Biochemist: The target is a WG repeat-containing protein from the Terrabacteria group: MVTMLFTFNEKGLIDTVYTDSRGRIVDDKIVPTPWQGRFWNYAEHSGMLVPLDGEVAWLLPDSIKPYWRGHITKIDYEFAQ

The starting binder is an antibody Fv: VH: QVQLVQSGAEVKKPGSSVKVSCKASGGSVREIIISWVRQAPGQGLEWMGWIMAFARLTNYAQKFQGRVIITADESSNTAYMELNSLKSEDTAVYYCAKVRLLYSSGSSYYLSFYFNIWGQGTMVTVSS VL: DIVLTQTPLSLPVSLGDQASISCRSSQSLLDSNGNSYLHWYLQKPGQSPKLLIYKASNRASGVPDRFSGSGSGTDFTLKISRVEAEDLGVYFCSQQQLFRPGTFGAGTKLELK

Backbone model:
């Protein structure tokens, strides 16, 4: 069983995501590891609100370890049929 | 090698607020989970809440919900616990403590922890 | 909330005695892998609590082997094979989960007769 927790900003948009189990590659093995993401700086694009900034981290036993932070400057969509 | 150093003792009147600081060194407050625990004189330990500053996520014990605010400031590398509407029964030593997470292969949302590093404690006395 | 009940609340000893402290949980602390998430702390006079035992039976770093923890699920025991002066203080059992309220037992004061 995997627990997911979402928090929302004052506009009802996703602010943070937490999960207790996400696949982390360690020495060529997938190790379930707790994980967090935070997202901000929402912009409207093609009728959708998308976060332009995000940061993600592993929750290791002794520390939270950020491993990616990004800012999106261009967005293209591919819609499912 | 994280260390936690707390602010000094405070004497407060009923109805006022207190804000206790917990300065981290040897690690970033943003990259750890800080919990607050208090102990009234001659009494046991009572968990108050924790913060994951990276995600701005807090969790408070129901007893303190609405009165406690736990925050963290990355620029000063300091966590804070603010307790409002103080009563005489809030007289206690307040500790900040660092969380160490425990999880196992196929871990459930059981996600347990213990406190591996404690601040020195801050005495807050509430008296008229 | 998970209630942890410690017995005894006061344990007078002589140095060199064996000591035994019980902690009972109102709900099982056992996971599907056989781990029991019950921890023990010692608070010496005038000091902050310090971790002794985690996950029922694992000694924290620097804890002498005269301390041992046992038990599973709901019933747990902390034993000290030969009490030394530095072992005096209050012992707390504890359970903590990120998304459920954390709780402590009321404490057991280990003190000289």
């Amino acid at each position: 069983m995997v627990t997911m927790l979402f928090t929302f900003n004052e506009k009802g948009l996703i602010d943070t995501v937490y999960t207790d189990s996400r696949g982390r590659i360690v020495d060529d093995k997938i190790v379930p590891t707790p994980w967090q993401g935070r997202f901000w700086n929402y912009a409207e694009h093609s009728g959708m609100l998308v976060p332009l900034d995000g940061e993600v981290a592993w929750l290791l036993p002794d520390s939270i370890k950020p491993y990616w932070r990004g800012h999106i400057t261009k967005i293209d969509y591919e819609f499912a049929q | 090698q994280v260390q936690l150093v707390q602010s000094g003792a405070e004497v407060k009147k009923p109805g006022s607020s207190v804000k206790v600081s917990c300065k981290a060194s040897g690690g970033s407050v943003r990259e750890i989970i800080i919990s607050w625990v208090r102990q009234a004189p001659g009494q046991g330990l009572e968990w108050m809440g924790w913060i994951m500053a990276f995600a701005r996520l807090t969790n408070y014990a129901q007893k303190f919900q609405g009165r406690v605010i736990i925050t963290a400031d990355e620029s000063s590398n300091t966590a804070y616990m603010e307790l409002n509407s103080l009563k005489s029964e809030d007289t206690a030593v307040y500790y900040c403590a660092k969380v160490r997470l425990l999880y196992s292969s196929g871990s459930s949302y059981y996600l347990s922890f213990y406190f591996n590093i404690w601040g020195q404690g801050t005495m807050v006395t509430v008296s008229s | 909330d998970i209630v942890l009940t410690q017995t005894p609340l006061s344990l007078p000893v002589s140095l060199g005695d064996q000591a035994s402290i019980s902690c009972r949980s109102s709900q099982s602390l056992l996971d599907s892998n056989g781990n029991s998430y019950l921890h023990w702390y010692l608070q010496k006079p005038g000091q902050s609590p310090k971790l002794l035992i985690y996950k029922a039976s694992n000694r924290a770093s620097g804890v002498p082997d005269r301390f041992s923890g046992s038990g599973s699920g709901t019933d747990f025991t902390l034993k000290i094979s030969r009490v030394e002066a530095e072992d005096l203080g209050v012992y707390f059992c504890s359970q903590q989960q990120l998304f459920r309220p954390g709780t402590f037992g009321a404490g057991t004061k280990l003190e000289l007769k």

Where do they meet?

Structural biologist: On a face of strands, including Leu5, Tyr18, Leu59 and Ile64, and loops bearing Asp20, Pro34, Pro61 and Asp62. Target residues have no prefix; H: and L: mark the antibody's heavy and light chains, each numbered sequentially. All structures and binding outcomes here are computed, not measured. Each round is compared with the template, the best design so far.

Biochemist: Is H:Arg100Lys expected to increase affinity?

Structural biologist: No change is expected. Lysine keeps this CDR-H3 position's contact with Pro61 and salt bridge to Asp62, so either positive side chain seems to serve, although H:Asn116 loses its hydrogen bond to Asp62.

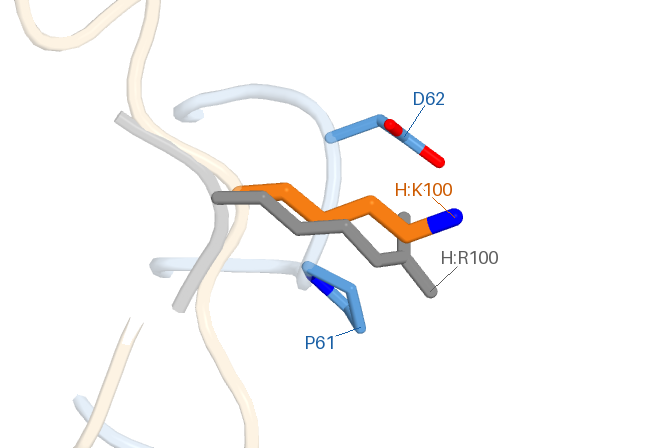
H:Arg100Lys beside Pro61 and Asp62, with the old side chain gray, the new one orange and target residues blue. The close-ups each come from a single predicted structure, whose polar contacts are dashed; the discussion ignores those that don't recur across predictions.

Biochemist: Does H:Ser108Gly with L:Phe99Leu compromise binding?

Structural biologist: No, it is predicted to match the template. Neither residue at H:108 has a stable contact. In CDR-L3, leucine trades phenylalanine's packing against Leu5 and Tyr18 for Thr3, which H:Tyr109 stops touching.

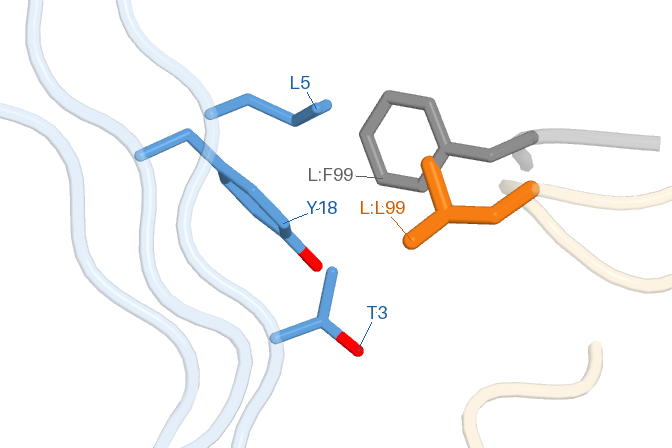
L:Phe99Leu with Thr3, Leu5 and Tyr18.

Biochemist: What do H:Glu31Ile and H:Leu111Met together do to affinity?

Structural biologist: Nothing meaningful; predicted affinity holds steady. In CDR-H1, isoleucine retains the backbone hydrogen bond to Ile64 and the Pro66 contact, adding packing against Ile64. In CDR-H3, methionine rests on Pro34 as leucine does.

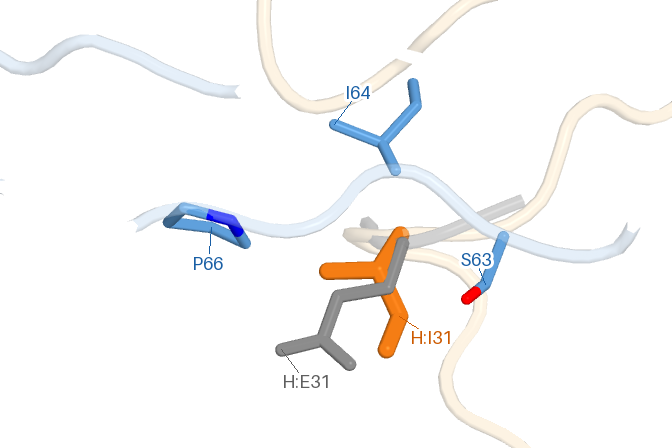
H:Glu31Ile with Ser63, Ile64 and Pro66.

Biochemist: Would ordering H:Leu57Ile with L:Phe99Glu give me a better binder?

Structural biologist: No, a worse one is predicted. In the template, H:Leu57 of CDR-H2 only grazes Thr7 and Gln36, while L:Phe99 lies against Leu5 and Tyr18. The variant cannot be placed reliably. A charge on that hydrophobic patch is plausibly costly, but either mutation could be responsible.

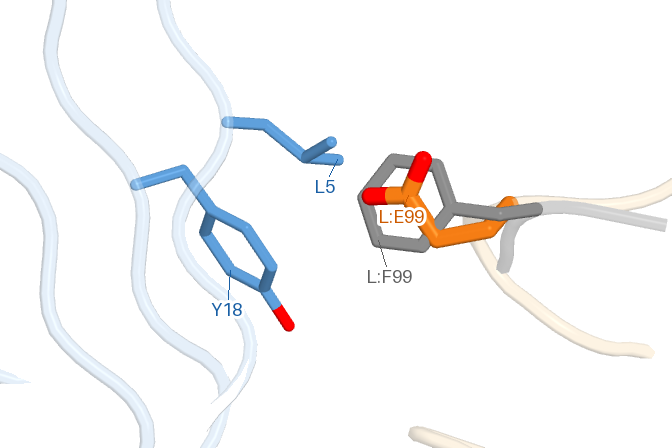
L:Phe99Glu with Leu5 and Tyr18.

Biochemist: How does H:Ser108Gly with H:Leu111Met compare with the template?

Structural biologist: It matches closely in predicted affinity. Glycine just brushes Asp20, where serine has no lasting contact, and methionine again preserves the packing against Pro34.

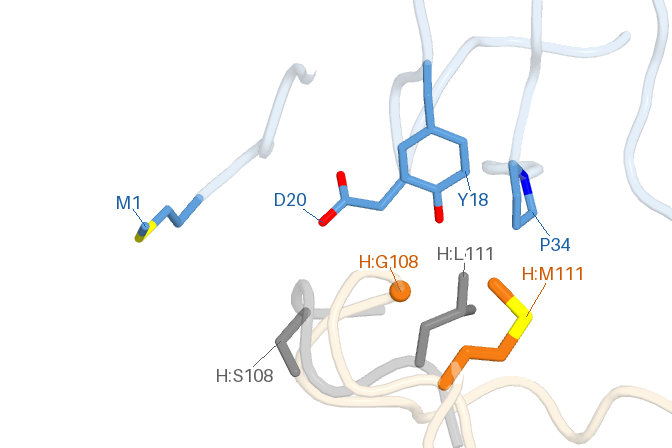
H:Leu111Met and H:Ser108Gly with Met1, Tyr18, Asp20 and Pro34.

Biochemist: Is H:Leu111Ile likely to harm binding?

Structural biologist: No, it is predicted to help, and it becomes the template. Isoleucine keeps Pro34 and also reaches Asp20, though H:Tyr109 loses Thr3. Since leucine and methionine are hydrophobic too, I infer that shape matters: branching near the backbone may fit better between those residues.

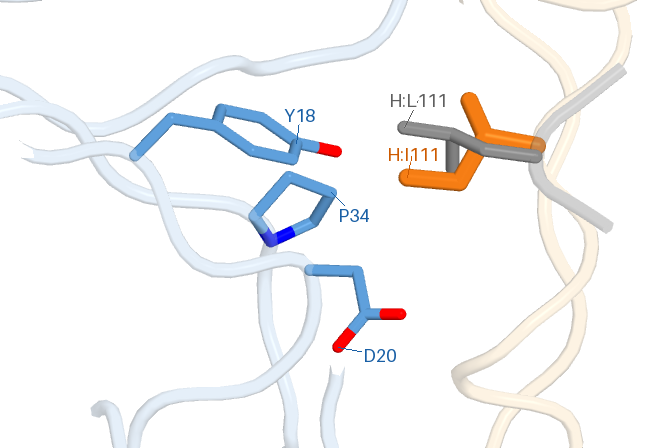
H:Leu111Ile with Tyr18, Asp20 and Pro34.

Biochemist: Is H:Glu31Arg expected to increase affinity?

Structural biologist: No change is expected, despite the charge reversal. Arginine keeps the Pro66 contact and the hydrogen bond to Ile64, which joins the two backbones and needs no particular side chain.

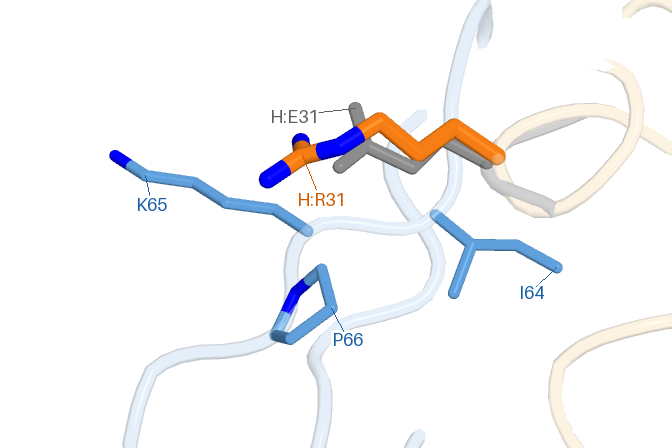
H:Glu31Arg with Ile64, Lys65 and Pro66.

Biochemist: Does L:Phe99Trp compromise binding?

Structural biologist: No, it is a predicted improvement and is carried forward. Tryptophan lies against the same Leu5 and Tyr18, and its larger ring system probably covers them more fully. Size cannot be the whole story, though, since the earlier leucine variant holds level while touching Thr3 instead.

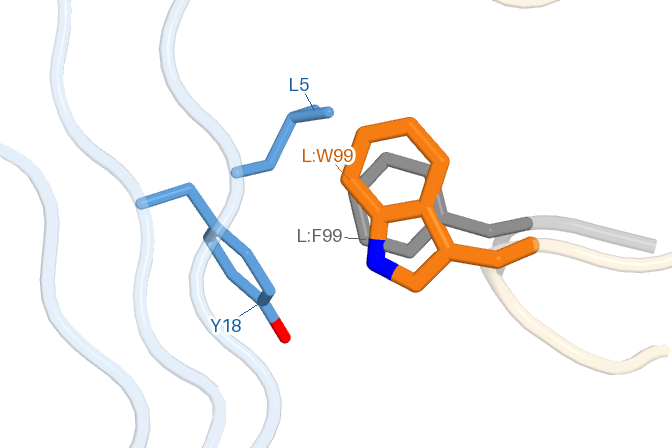
L:Phe99Trp with Leu5 and Tyr18.

Biochemist: What does H:Tyr103Arg with H:Ser108Gly do to affinity?

Structural biologist: It lowers predicted affinity. H:Tyr103, in CDR-H3, sits against Pro34 and Pro61 and hydrogen-bonds to the Leu59 backbone; arginine keeps only Pro34. Aromatic rings pair well with prolines, which may explain the loss. But in this template H:Ser108 hydrogen-bonds to Ser21 and the Asp20 backbone, whereas glycine merely skims Met1, so both mutations may contribute.

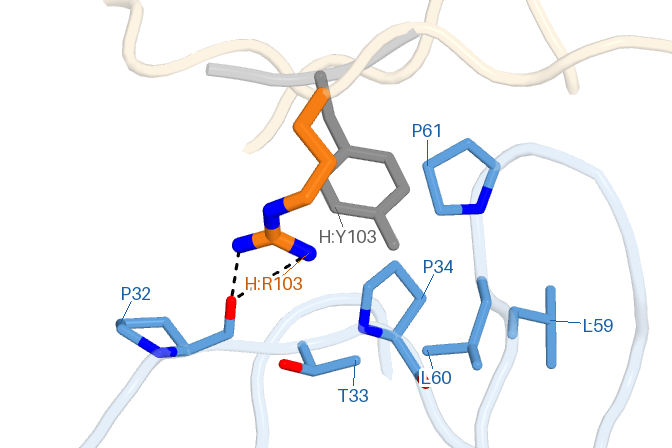
H:Tyr103Arg with nearby target residues, including Pro34, Leu59 and Pro61.

Biochemist: Would ordering H:Phe54Tyr give me a better binder?

Structural biologist: No, the prediction is a worse binder. H:Phe54, in CDR-H2, nestles among Gln36, Arg38, Glu55, Val56, Ala57, Ile64 and Pro66. Tyrosine adds a hydrogen bond to Glu55 but loses Val56. Despite new contacts elsewhere with Thr16, Tyr18 and Asp20, H:Ile33 and H:Met52 leave Ile64, and H:Glu31 leaves Pro66. The hydroxyl seems to disturb a close fit.

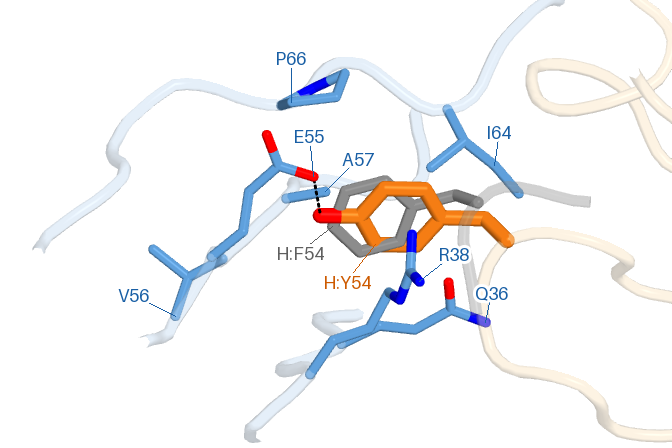
H:Phe54Tyr with surrounding target residues, including Glu55, Val56 and Ile64.

Biochemist: How does H:Met52Gly with H:Tyr103Arg compare with the template?

Structural biologist: It falls far short in predicted affinity, and its placement is too uncertain to read contacts from. Glycine removes a CDR-H2 side chain that covers Leu59 and Ile64, while arginine replaces the ring against Pro34 and Pro61. Giving up both hydrophobic contacts is a plausible cause, but I cannot divide the blame.

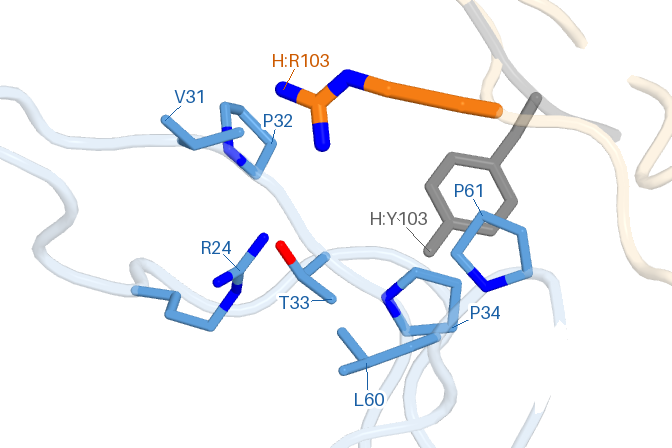
H:Tyr103Arg near Pro34, Leu60 and Pro61, with the variant laid onto the earlier design's pose.

Biochemist: Is H:Phe54Ile likely to harm binding?

Structural biologist: Yes, it is predicted to be harmful. Of phenylalanine's partners, isoleucine retains only Gln36 and Ile64. H:Ile33 also loses Ile64, and H:Arg56 settling against Arg38 apparently cannot compensate. Taken with tyrosine, this suggests the pocket prefers a flat ring without a polar tip.

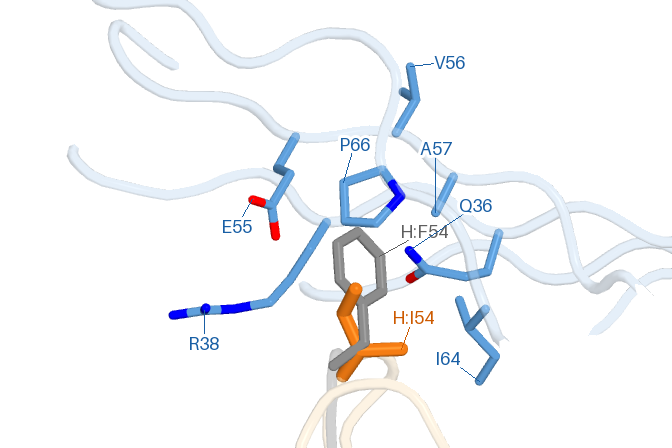
H:Phe54Ile with surrounding target residues, including Gln36, Arg38 and Ile64.

Biochemist: With L:Trp99 in place, is H:Glu31Arg expected to increase affinity?

Structural biologist: No change is expected. The backbone bond to Ile64 persists. Arginine loses Pro66 and H:Met52 loses Ile64, so those particular contacts appear dispensable.

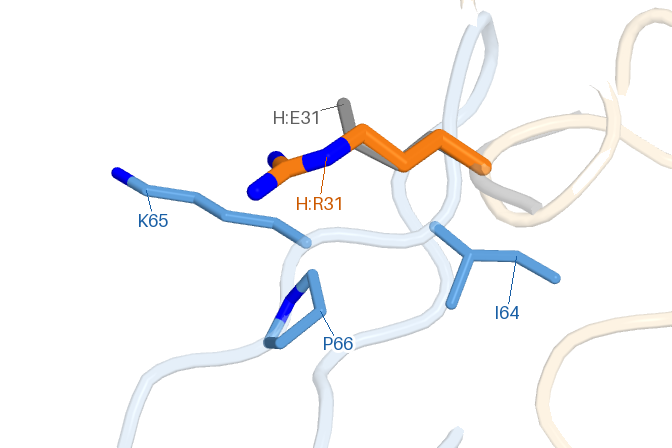
H:Glu31Arg with Ile64, Lys65 and Pro66.

Biochemist: Does H:Ile32Met with H:Phe113Tyr compromise binding?

Structural biologist: No, the pair is a predicted improvement and joins the template. The contacts don't explain why. In CDR-H1, isoleucine grazes Asp62 and Ile64, and methionine only Ile64; in CDR-H3, neither ring at H:113 holds a target contact. H:Met52 even loses Ile64, while H:Lys98 loses its salt bridge and H:Asn116 its hydrogen bond to Asp62. Neither mutation can be credited alone.

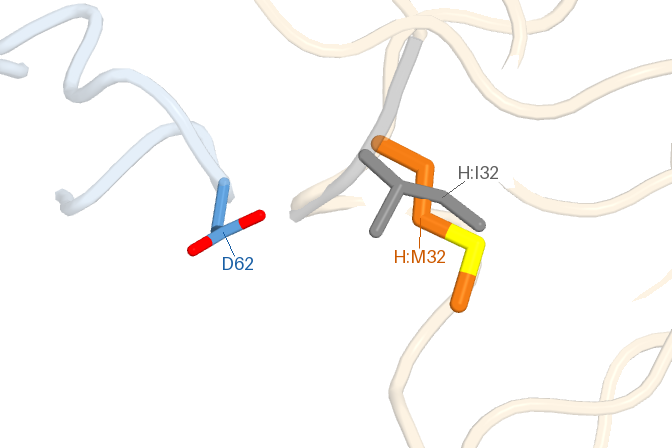
H:Ile32Met with Asp62.

Biochemist: What does H:Glu31Arg do to affinity in this template?

Structural biologist: Nothing meaningful is predicted. Glutamate here forms a salt bridge with Lys65 and touches Pro66. Arginine gives up both but keeps the backbone bond to Ile64, so the salt bridge seems to add little.

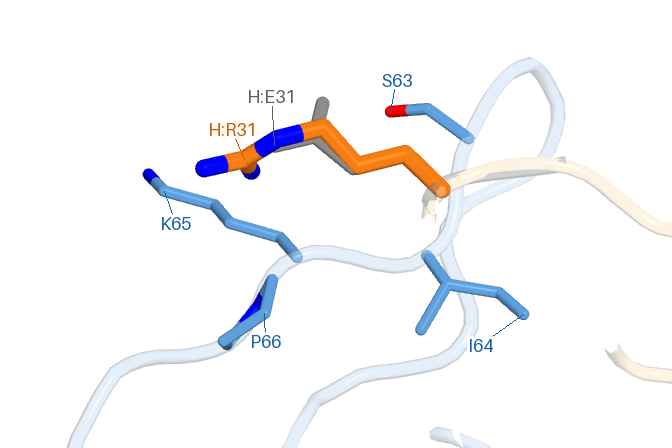
H:Glu31Arg with Ser63, Ile64, Lys65 and Pro66.

Biochemist: Would ordering H:Glu31Val with H:Leu57His give me a better binder?

Structural biologist: No, a far worse one is predicted. Valine loses the Lys65 salt bridge but keeps the backbone bond and packs against Ile64 and Pro66, much as isoleucine does. H:Leu57 now rests on Leu5, whereas the more polar histidine touches Thr7 instead. Given the tolerance at H:31, I suspect histidine, though it is not tested alone.

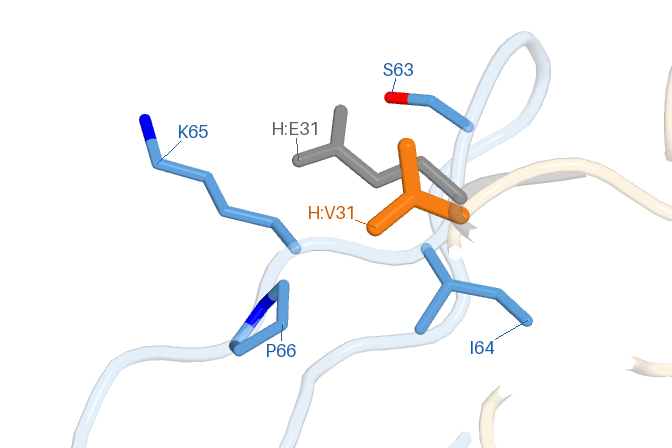
H:Glu31Val with Ser63, Ile64, Lys65 and Pro66.

Biochemist: How does H:Phe54Tyr with H:Ala55Pro compare with the template?

Structural biologist: It falls far short in predicted affinity. Tyrosine forms hydrogen bonds with Gln36 and Glu55 but loses Val56, Ala57, Ile64 and Pro66, and H:Ile33 leaves Ile64. Proline keeps alanine's Thr16 contact and adds Gln36 and Arg38. Tyrosine alone is already unfavorable in an earlier template, and proline's rigid backbone may push the ring further from its pocket.

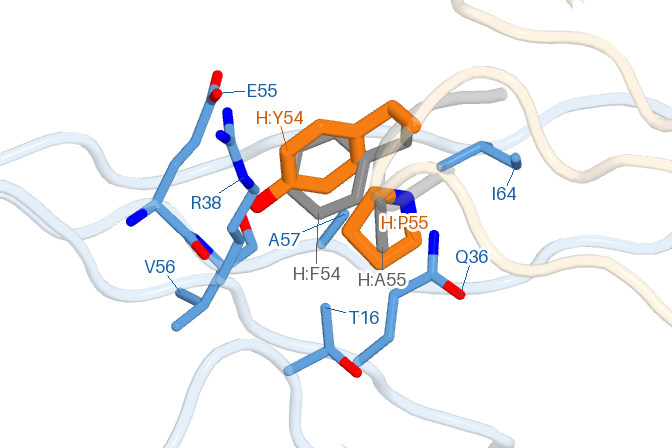
H:Phe54Tyr and H:Ala55Pro with target residues including Thr16, Gln36, Glu55 and Ile64.

Biochemist: Which design is best overall?

Structural biologist: The one carrying H:Ile32Met, H:Leu111Ile, H:Phe113Tyr and L:Phe99Trp. It is predicted to bind far better than the start, with moderate confidence in the modelled interface.

Its sequence is: VH: QVQLVQSGAEVKKPGSSVKVSCKASGGSVREMIISWVRQAPGQGLEWMGWIMAFARLTNYAQKFQGRVIITADESSNTAYMELNSLKSEDTAVYYCAKVRLLYSSGSSYYISYYFNIWGQGTMVTVSS VL: DIVLTQTPLSLPVSLGDQASISCRSSQSLLDSNGNSYLHWYLQKPGQSPKLLIYKASNRASGVPDRFSGSGSGTDFTLKISRVEAEDLGVYFCSQQQLWRPGTFGAGTKLELK

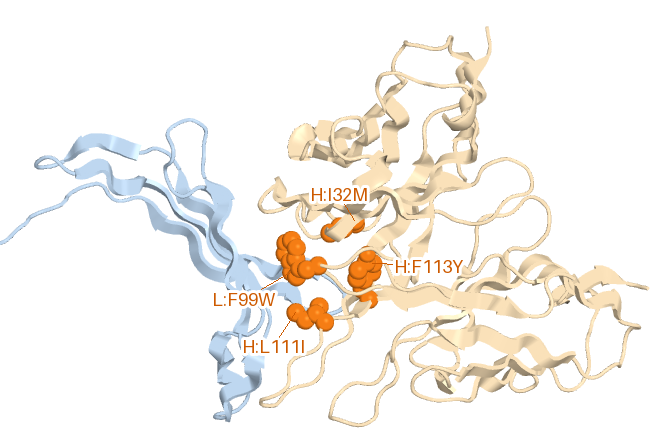
The whole final complex, with the target pale blue, the binder pale orange and side chains that differ from the start as orange spheres.

Biochemist: So what does this target want from a binder?

Structural biologist: The predictions favor closely fitted hydrophobic side chains: phenylalanine at H:54 in the pocket by Val56, Ala57 and Ile64, tryptophan at L:99 over Leu5 and Tyr18, and isoleucine at H:111 between Asp20 and Pro34. From paired mutations, and so less certainly, they favor keeping H:Tyr103 against the prolines, H:Met52 on Leu59 and H:Leu57 on Leu5, and adopting H:Met32 and H:Tyr113 together.

Arginine or lysine serves at H:100 opposite Asp62, and H:31 accepts varied side chains while bonding through its backbone. The predictions argue against adding a hydroxyl or removing the ring at H:54, and, more tentatively, against glycine at H:52, proline at H:55, histidine at H:57, or a charge replacing the rings at H:103 and L:99.